Designing a nanobody against a putative pre-16S rRNA nuclease

The target is a putative pre-16S rRNA nuclease from Erysipelotrichales, or possibly one domain of it: MARIIGLDLGSVTCGVAISDATGLVARTLKTIRFPSEDYDICFDEVLDLLEKNQVKKVVLGLPKHMNGDIGTRAEISIQFAEELKKEGYDVTLWDERLTTVSATRILLEGDVSRKKRKKIIDQLAAVEILQGYLDQQNGGV

The starting binder is a nanobody, numbered sequentially rather than by an antibody scheme: DVQLQESGGGLVQAGGSLRLSCAASGSISDFLFLGWWRQAPGKEREFVARIHILGGIVLADSVKGRFTISIDSAENTLALQMNRLKPEDTAVYYCFAQTSDAYWGQGTQVTVSS

Predicted starting complex, target first:
Amino acid sequence: MARIIGLDLGSVTCGVAISDATGLVARTLKTIRFPSEDYDICFDEVLDLLEKNQVKKVVLGLPKHMNGDIGTRAEISIQFAEELKKEGYDVTLWDERLTTVSATRILLEGDVSRKKRKKIIDQLAAVEILQGYLDQQNGGV
Amino acid sequence: DVQLQESGGGLVQAGGSLRLSCAASGSISDFLFLGWWRQAPGKEREFVARIHILGGIVLADSVKGRFTISIDSAENTLALQMNRLKPEDTAVYYCFAQTSDAYWGQGTQVTVSS
């Protein structure tokens, strides 16, 4: 079963998720920490993880925000994906807004509950990205 | 260390309904995803339904319109309401919870007779 790695590329961290042996479920593999915006360091660590885990398929999240600096963040992710493709990997860019944002209307109210949920989402963004992709590939059986 | 326990499985005639429940150790509202998978004899495990911590729901095409997934915060349980059951829904149903890792229940048998 070929595994898939999901990436949540930030400016100081990159969340890494990997599919399990069934190819149906995502889990956390690692959080890469690197000097602010030093994407060459991040890229080298991602390549090492891809080789170590024998992964050929990568799912890379696209930033969700629209106003302000949209082009800069999305362009960084696109450039990162193109460099991975040059190394021989099959890369899909994934817009999380298409699955998660449209379904956020039912929320538990309260400051503590909202903060806890945001923390979980921030910590597990790579899992969310990869799981959304896996569901699309496997959910319409 | 998350432990999940399913209940509510059983034998039902086609067209009937069942409600599955899954109790979790710890707060069920703290998982990124909660859901249900199923495995029929001789087949691969397949996705049934999932609910996101923000309330987003995804259902497999084969169960849309018939199954409803929900969280009961007061009972600290995940539920799957299964209506208009078909023989093809016969399977072991597994509760699933996901954080940095994935956790599975032991499964509960659902059998739909024609």
């Amino acid at each position: 079963m070929a595994r898939i790695i999901g990436l949540d590329l930030g400016s100081v961290t990159c969340g890494v998720a990997i599919s399990d042996a069934t190819g149906l479920v995502a889990r956390t593999l690692k959080t890469i920490r690197f000097p602010s915006e030093d994407y060459d360091i991040c890229f080298d660590e991602v390549l090492d993880l891809l080789e170590k885990n024998q992964v050929k398929k990568v799912v890379l999240g696209l930033p969700k925000h629209m106003n302000g600096d949209i082009g800069t963040r999305a362009e960084i992710s696109i450039q990162f994906a193109e460099e991975l493709k040059k190394e021989g990997y099959d890369v899909t860019l994934w817009d999380e807004r298409l699955t998660t944002v449209s379904a956020t209307r039912i929320l538990l109210e309260g400051d503590v509950s909202r903060k806890k949920r945001k923390k979980i989402i921030d910590q597990l963004a790579a899992v969310e990205i990869l799981q959304g992709y896996l569901d699309q590939q496997n959910g319409g059986v | 260390d998350v432990q999940l326990q399913e209940s509510g499985g059983g034998l039902v005639q086609a067209g009937g309904s069942l409600r599955l429940s899954c109790a979790a150790s710890g707060s069920i509202s703290d998982f990124l995803f909660l859901g249900w998978w199923r495995q029929a004899p001789g087949k691969e495990r397949e996705f049934v339904a999932r609910i996101h911590i923000l309330g987003g729901i995804v259902l497999a095409d084969s169960v849309k319109g018939r199954f409803t997934i929900s969280i009961d915060s007061a009972e600290n349980t995940l539920a799957l309401q299964m209506n208009r059951l078909k023989p093809e829904d016969t399977a072991v149903y597994y509760c699933f919870a996901q954080t940095s890792d994935a956790y599975w229940g032991q499964g509960t048998q659902v059998t739909v007779s024609s």

Every structure and every judgment of binding here comes from computation, not experiment.

The first variant, p.Arg50Leu/p.Leu54Val, is predicted to be affinity-reducing. In the starting design, which serves as the template, the binder's CDR2 uses Arg50 to form a salt bridge with target Asp135 and Leu54 to pack against target Ile121. Leucine cannot pair with a charge, and valine has a shorter reach than leucine. Either could matter, but the variant has no reliably modelled pose, so its contacts are unknown.

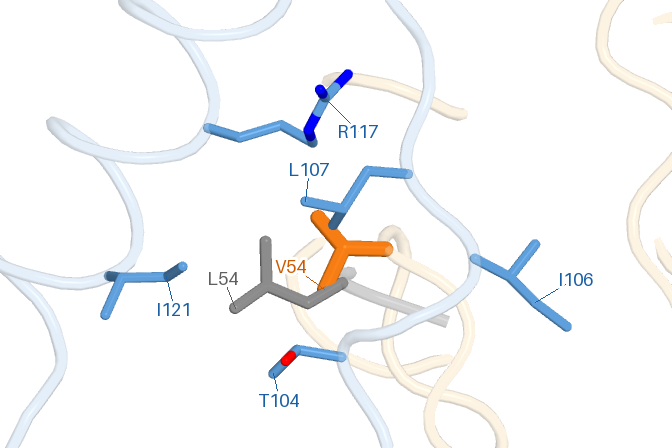
The p.Leu54Val edit, overlaid on the template's pose near target Arg117 and Ile121, with the old side chain gray, the new one orange and target residues blue. Here and below, any dashes link polar atoms that lie close in one sampled model; a bond that most other predictions lack is treated as absent in the text.

For p.Leu54Ile/p.Gly55Glu, the predicted strength of binding shrinks. Isoleucine keeps the greasy character of binder Leu54 but branches closer to the backbone. Glutamate adds bulk and charge where binder Gly55 only grazes target Ala103 and Ile106. The pose is again uncertain, and the two effects cannot be separated.

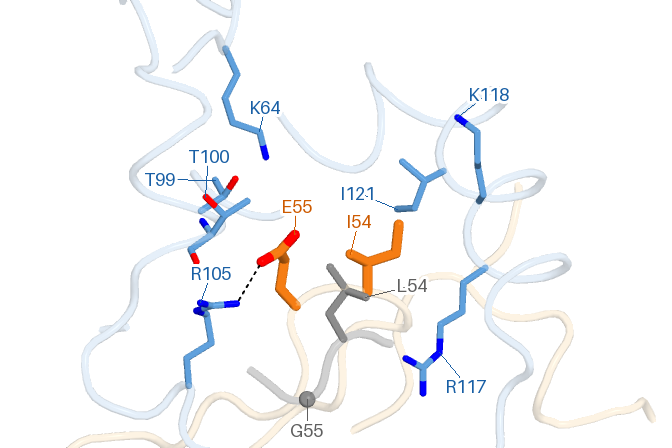
The p.Leu54Ile/p.Gly55Glu edits, with target residues including Arg117, Lys118 and Ile121.

As far as modelled binding goes, p.Leu32Ile/p.Ser100Lys is detrimental. In the template, Leu32 of CDR1 rests on target Leu124, Val127 and Glu128, a helical surface whose shape may suit leucine better than its isomer. Ser100 of CDR3 forms a backbone-to-backbone hydrogen bond with target Thr28. Lysine could in principle keep that bond, and no dependable pose shows whether it does.

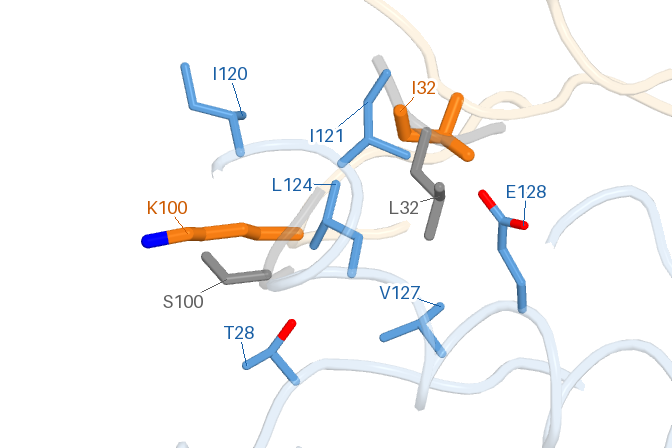
The p.Leu32Ile/p.Ser100Lys edits, with target residues including Thr28, Leu124 and Val127.

With p.Leu32Ala/p.Ser100Arg, the computed affinity declines. Alanine removes most of the side chain that meets the target helix, while arginine again puts a positive charge at binder position 100. Lost packing and an unsuitable charge are both plausible causes, although the complex is too uncertain to confirm either.

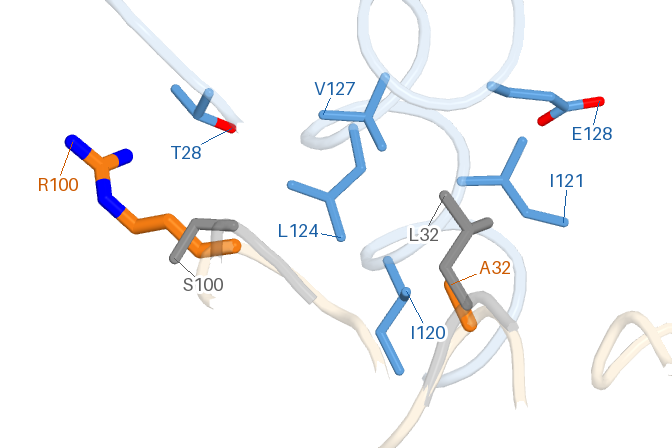
The p.Leu32Ala/p.Ser100Arg edits, overlaid on the template's pose with target Thr28, Leu124 and Val127.

In silico, the affinity of p.Leu32Val/p.Phe33Tyr/p.Arg50Ser falls below the template's. Valine shortens binder residue 32, tyrosine adds a hydroxyl to the CDR1 ring that lies against target Glu128 and Gln131, and serine gives up the charge that pairs with target Asp135. With no trustworthy pose, none can be singled out.

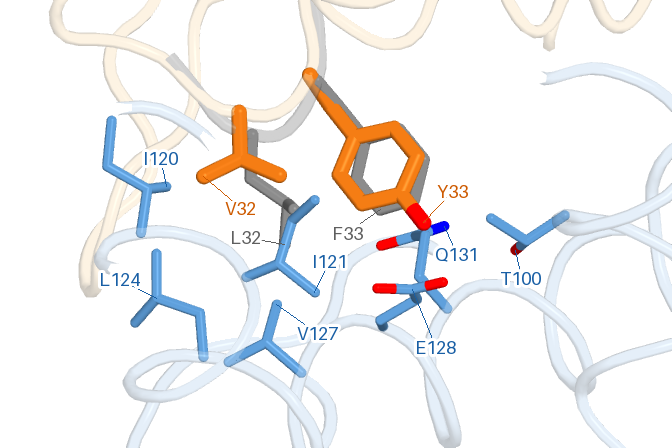
The p.Leu32Val/p.Phe33Tyr edits, overlaid on the template's pose with target Leu124, Val127, Glu128 and Gln131.

The edits p.Thr99Gly/p.Ser100Glu render the binder stickier toward the target in the model. Before and after, binder residue 99 only brushes target Leu124 and Val127, and residue 100 keeps its backbone bond to target Thr28, so the contacts do not explain the gain. Glycine may let CDR3 settle more easily, or a negative charge may suit the neighborhood of target Arg27, which would fit the poorer lysine and arginine variants. Both edits enter the template.

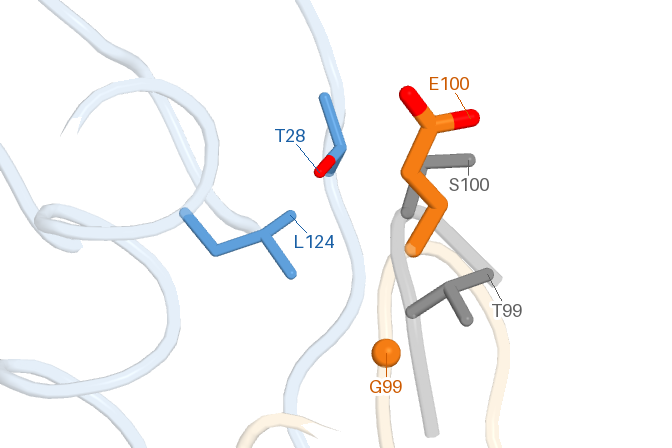
The p.Thr99Gly/p.Ser100Glu edits, with target Thr28 and Leu124.

The variant p.Arg50His/p.Gly56Leu is classed as affinity-reducing by the prediction, and it yields no reliable pose. Histidine is shorter than arginine and mostly uncharged at neutral pH, making it a poor substitute in the salt bridge to target Asp135. Leucine also adds bulk to CDR2 where Gly56 just reaches target Ala103.

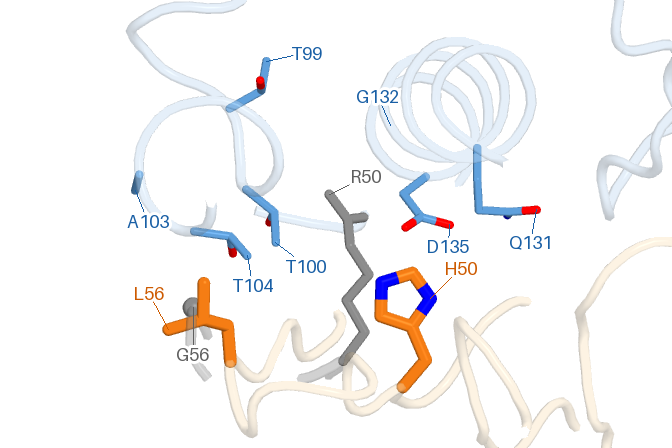
The p.Arg50His/p.Gly56Leu edits, with target residues including Ala103 and Asp135.

For p.Phe33Ile/p.Gly55Ile, the expected strength of binding shrinks sharply. A branched aliphatic side chain replaces the binder ring beside target Glu128 and Gln131, and another replaces the glycine that skims target Ala103 and Leu107. Glycine permits backbone angles that isoleucine resists, so CDR2 may be distorted, but the pose is too uncertain to tell.

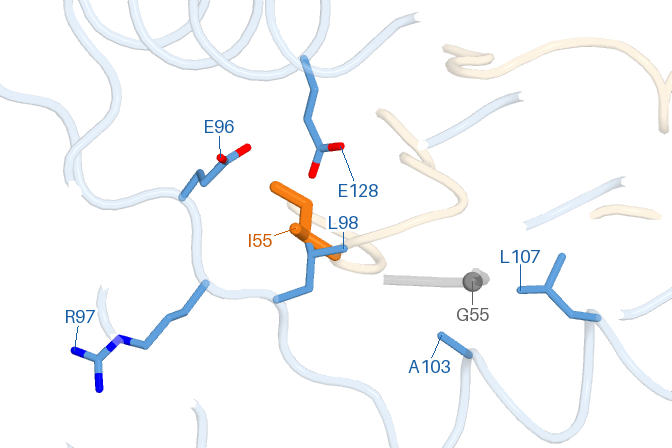
The p.Gly55Ile edit, overlaid on the template's pose with target residues including Ala103 and Leu107.

Where predicted binding is concerned, p.Ile53Leu/p.Gly55Trp is strongly detrimental. Ile53 of CDR2 packs against target Arg117, Ile120 and Ile121 in the template, and leucine offers the same volume in a different shape. Exchanging glycine for the largest side chain is the more drastic edit and could crowd the loop, though no dependable pose demonstrates this.

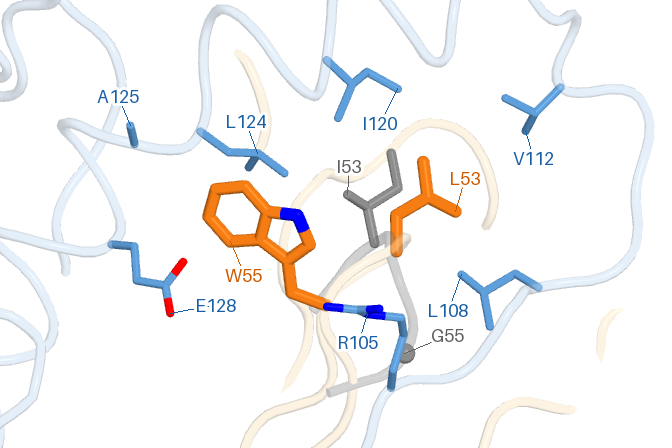
The p.Ile53Leu/p.Gly55Trp edits, with target residues including Leu108, Ile120 and Leu124.

The modelled affinity of p.Leu32Trp/p.Phe33Asn/p.Leu54Met declines. In CDR1, one hydrophobic contact residue becomes much larger and its neighbor becomes small and polar. In CDR2, flexible methionine replaces a leucine that touches target Ile121 and bonds through its backbone to target Thr104. The variant cannot be placed with confidence, leaving the cause open.

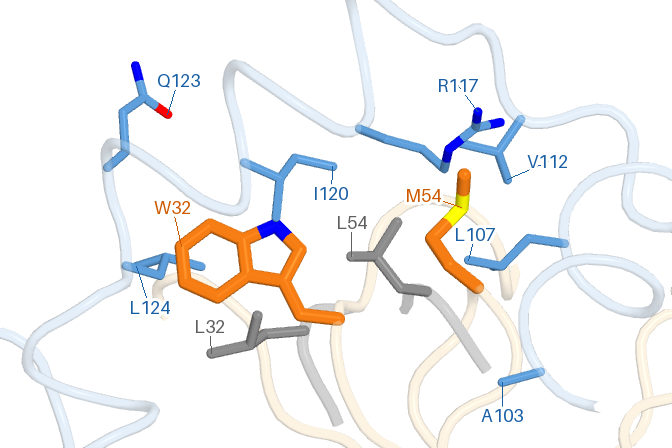
The p.Leu32Trp/p.Leu54Met edits, overlaid on the template's pose with target residues including Ile120, Gln123 and Leu124.

By computation, p.Phe33Ile/p.Arg50His/p.Gly55Asp has lower affinity than the template, with another uncertain pose. It repeats two edits from earlier weaker variants and puts an acid at binder position 55. Weakened pairing with target Asp135 is a possibility shared by every replacement of binder Arg50, although none is tested alone.

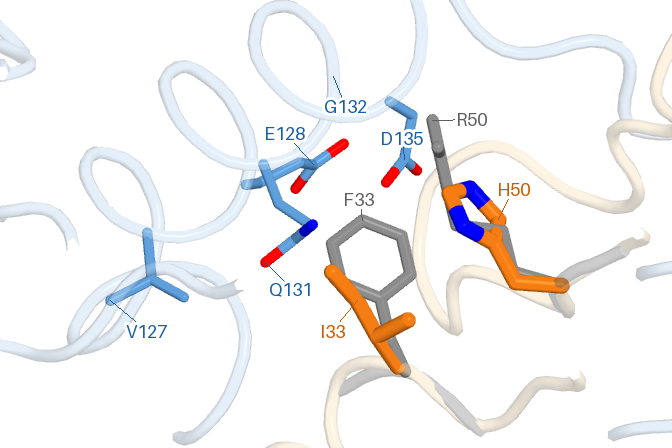
The p.Phe33Ile/p.Arg50His edits, overlaid on the template's pose with target Glu128, Gln131 and Asp135.

The pair p.Ser29Tyr/p.Leu32Phe is predicted to leave the binder much less sticky toward the target. In the template's CDR1, Ser29 touches target Val112 and Leu32 lies on target Leu124, Val127 and Glu128. Rigid aromatic rings may be hard to accommodate here, but there is no reliable structure to check.

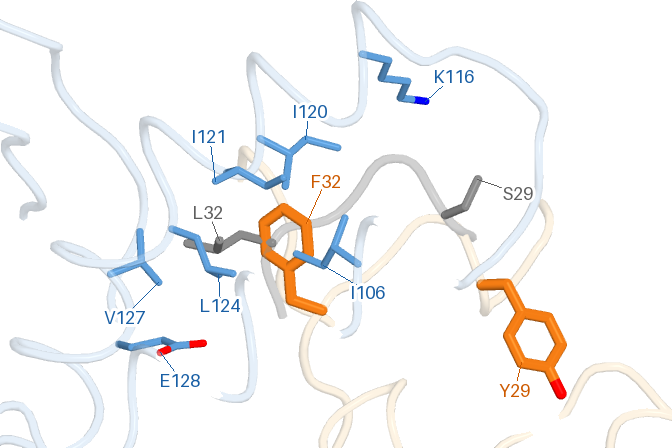
The p.Ser29Tyr/p.Leu32Phe edits, with target residues including Lys116, Leu124 and Val127.

The prediction marks p.Ser29Leu/p.Phe33Leu/p.Gln98Thr as strongly affinity-enhancing. Binder residue 29 gives up target Val112 and has no steady partner. Leu33 keeps the contact with target Gln131 but leaves Glu128. In CDR3, Thr98 retains the hydrogen bond to the backbone of target Ala26 and packs on Val25 and Ala26, while shedding glutamine's contacts with target Val127 and Gln131.

The interface also shifts elsewhere. Binder Leu32 moves off target Leu124, Val127 and Glu128 and onto Ile120. Binder Arg50 gains a salt bridge to target Glu128, and framework Phe47 gains a backbone bond with target Asn138. Smaller side chains at binder positions 33 and 98 may allow this reseating. Size cannot be the whole story, since isoleucine and asparagine at 33 appear only in weaker variants. No edit earns the credit alone, and all three join the template.

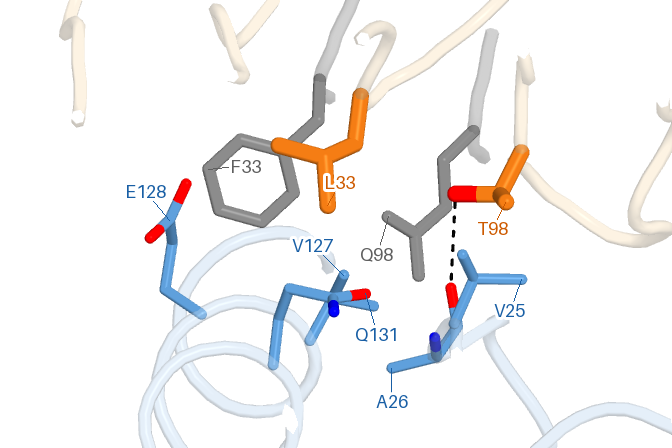
The p.Phe33Leu/p.Gln98Thr edits, with target Val25, Ala26, Val127, Glu128 and Gln131.

For p.Leu32Tyr/p.Gly99Ser, the computed strength of binding diminishes. Tyr32 keeps leucine's contacts with target Ile120 and Gln123, hydrogen-bonds to Gln123 and reaches target Thr28. Ser99 preserves the backbone bonding that Gly99 now makes with Thr28. Other contacts appear, including binder Ile57 with target Thr104, while framework Asp61 loses target Val141. These changes do not readily explain the decline, and they show that extra contacts need not mean better predicted binding.

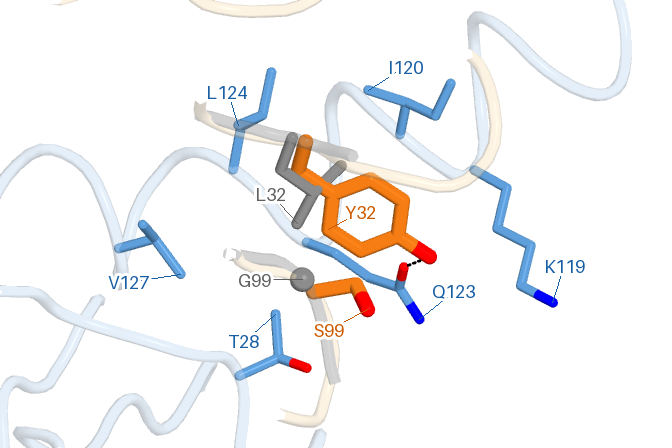
The p.Leu32Tyr/p.Gly99Ser edits, with target residues including Thr28, Ile120 and Gln123.

For binding in the model, p.Ile51Phe/p.Leu54Tyr/p.Gly55His is highly detrimental. All three edits put rings into CDR2. Phe51 loses isoleucine's contact with target Ile106. Tyr54 keeps target Leu124 but trades Ile120 and Ile121 for Arg117. His55 touches Leu124 and lacks glycine's backbone bond to target Thr104. The framework contacts of Phe47 with target Asn138 and Asp61 with target Val141 also disappear, suggesting that the bulkier loop disturbs how the whole binder sits.

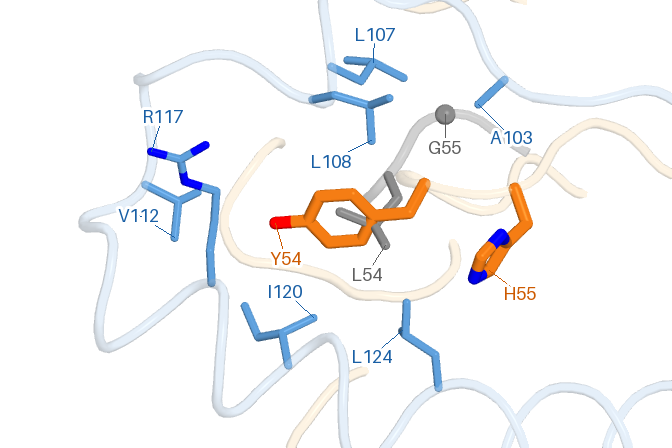
The p.Leu54Tyr/p.Gly55His edits, with target residues including Arg117, Ile120 and Leu124.

With p.Ile28Val/p.His52Asn, the predicted affinity improves. Binder residue 28, in CDR1, has no steady target contact in either form. In CDR2, His52 packs against target Leu124 and Glu128, whereas Asn52 keeps Leu124 and hydrogen-bonds to Glu128. A compact amide donor suits that carboxylate and may account for the gain, although the edit is not isolated. The gain comes despite binder Thr98 losing target Val25 and binder Glu100 losing a backbone hydrogen bond to target Arg27. Both edits are kept.

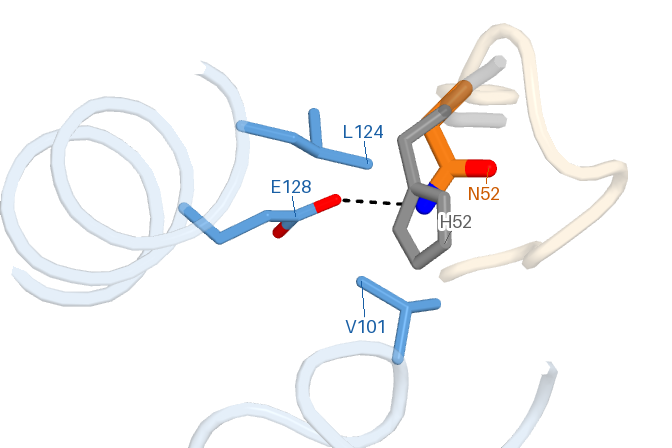
The p.His52Asn edit, with target Val101, Leu124 and Glu128.

The best design overall is therefore p.Ile28Val/p.Ser29Leu/p.Phe33Leu/p.His52Asn/p.Gln98Thr/p.Thr99Gly/p.Ser100Glu. It has a confidently modelled interface and is predicted to bind far better than the starting nanobody.

Its sequence is: DVQLQESGGGLVQAGGSLRLSCAASGSVLDFLLLGWWRQAPGKEREFVARINILGGIVLADSVKGRFTISIDSAENTLALQMNRLKPEDTAVYYCFATGEDAYWGQGTQVTVSS

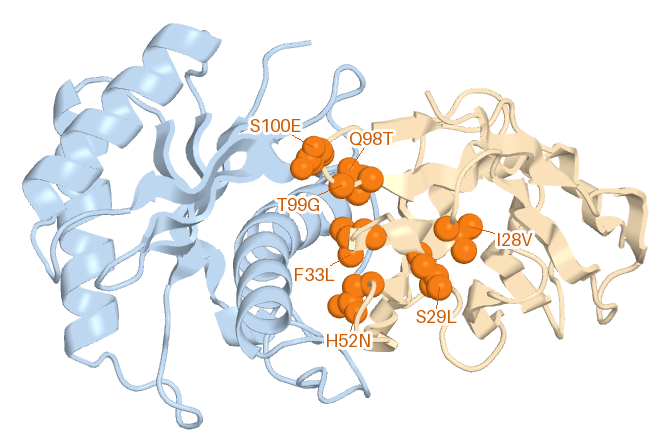
The final complex, with the target pale blue, the binder pale orange and side chains that differ from the start as orange spheres.

The predictions favor a binder that covers the target helix from Ile121 to Asp135 with moderately sized hydrophobic groups and well-placed polar partners. Leucines at binder positions 32, 33 and 54 meet target Gln123, Leu124, Val127, Gln131 and Ile121 between them. The helix's acids are best served by a long cation, binder Arg50, which bridges to Glu128 and Asp135, and a small donor, binder Asn52, which bonds to Glu128.

Along the target strand from Ala26 to Thr28, the predictions favor hydrogen bonding to the backbone from a compact Thr98 and Gly99 in CDR3, followed by Glu100. The binder's framework completes the interface, with Trp37, Arg45 and Trp104 against target Leu24, Phe96 and Trp104 against target Val25, and Phe47 near target Asp135, Asn138 and Val141. These framework positions and Phe96 are never varied, so their best side chains remain unknown.

The changes to avoid are replacing binder Arg50, Leu32 or Leu54, adding a side chain at Gly55, loading CDR2 with rings and placing a positive charge at binder position 100. Each appears only in variants with weaker predicted binding, though always alongside other edits, so these are tendencies rather than rules for single residues.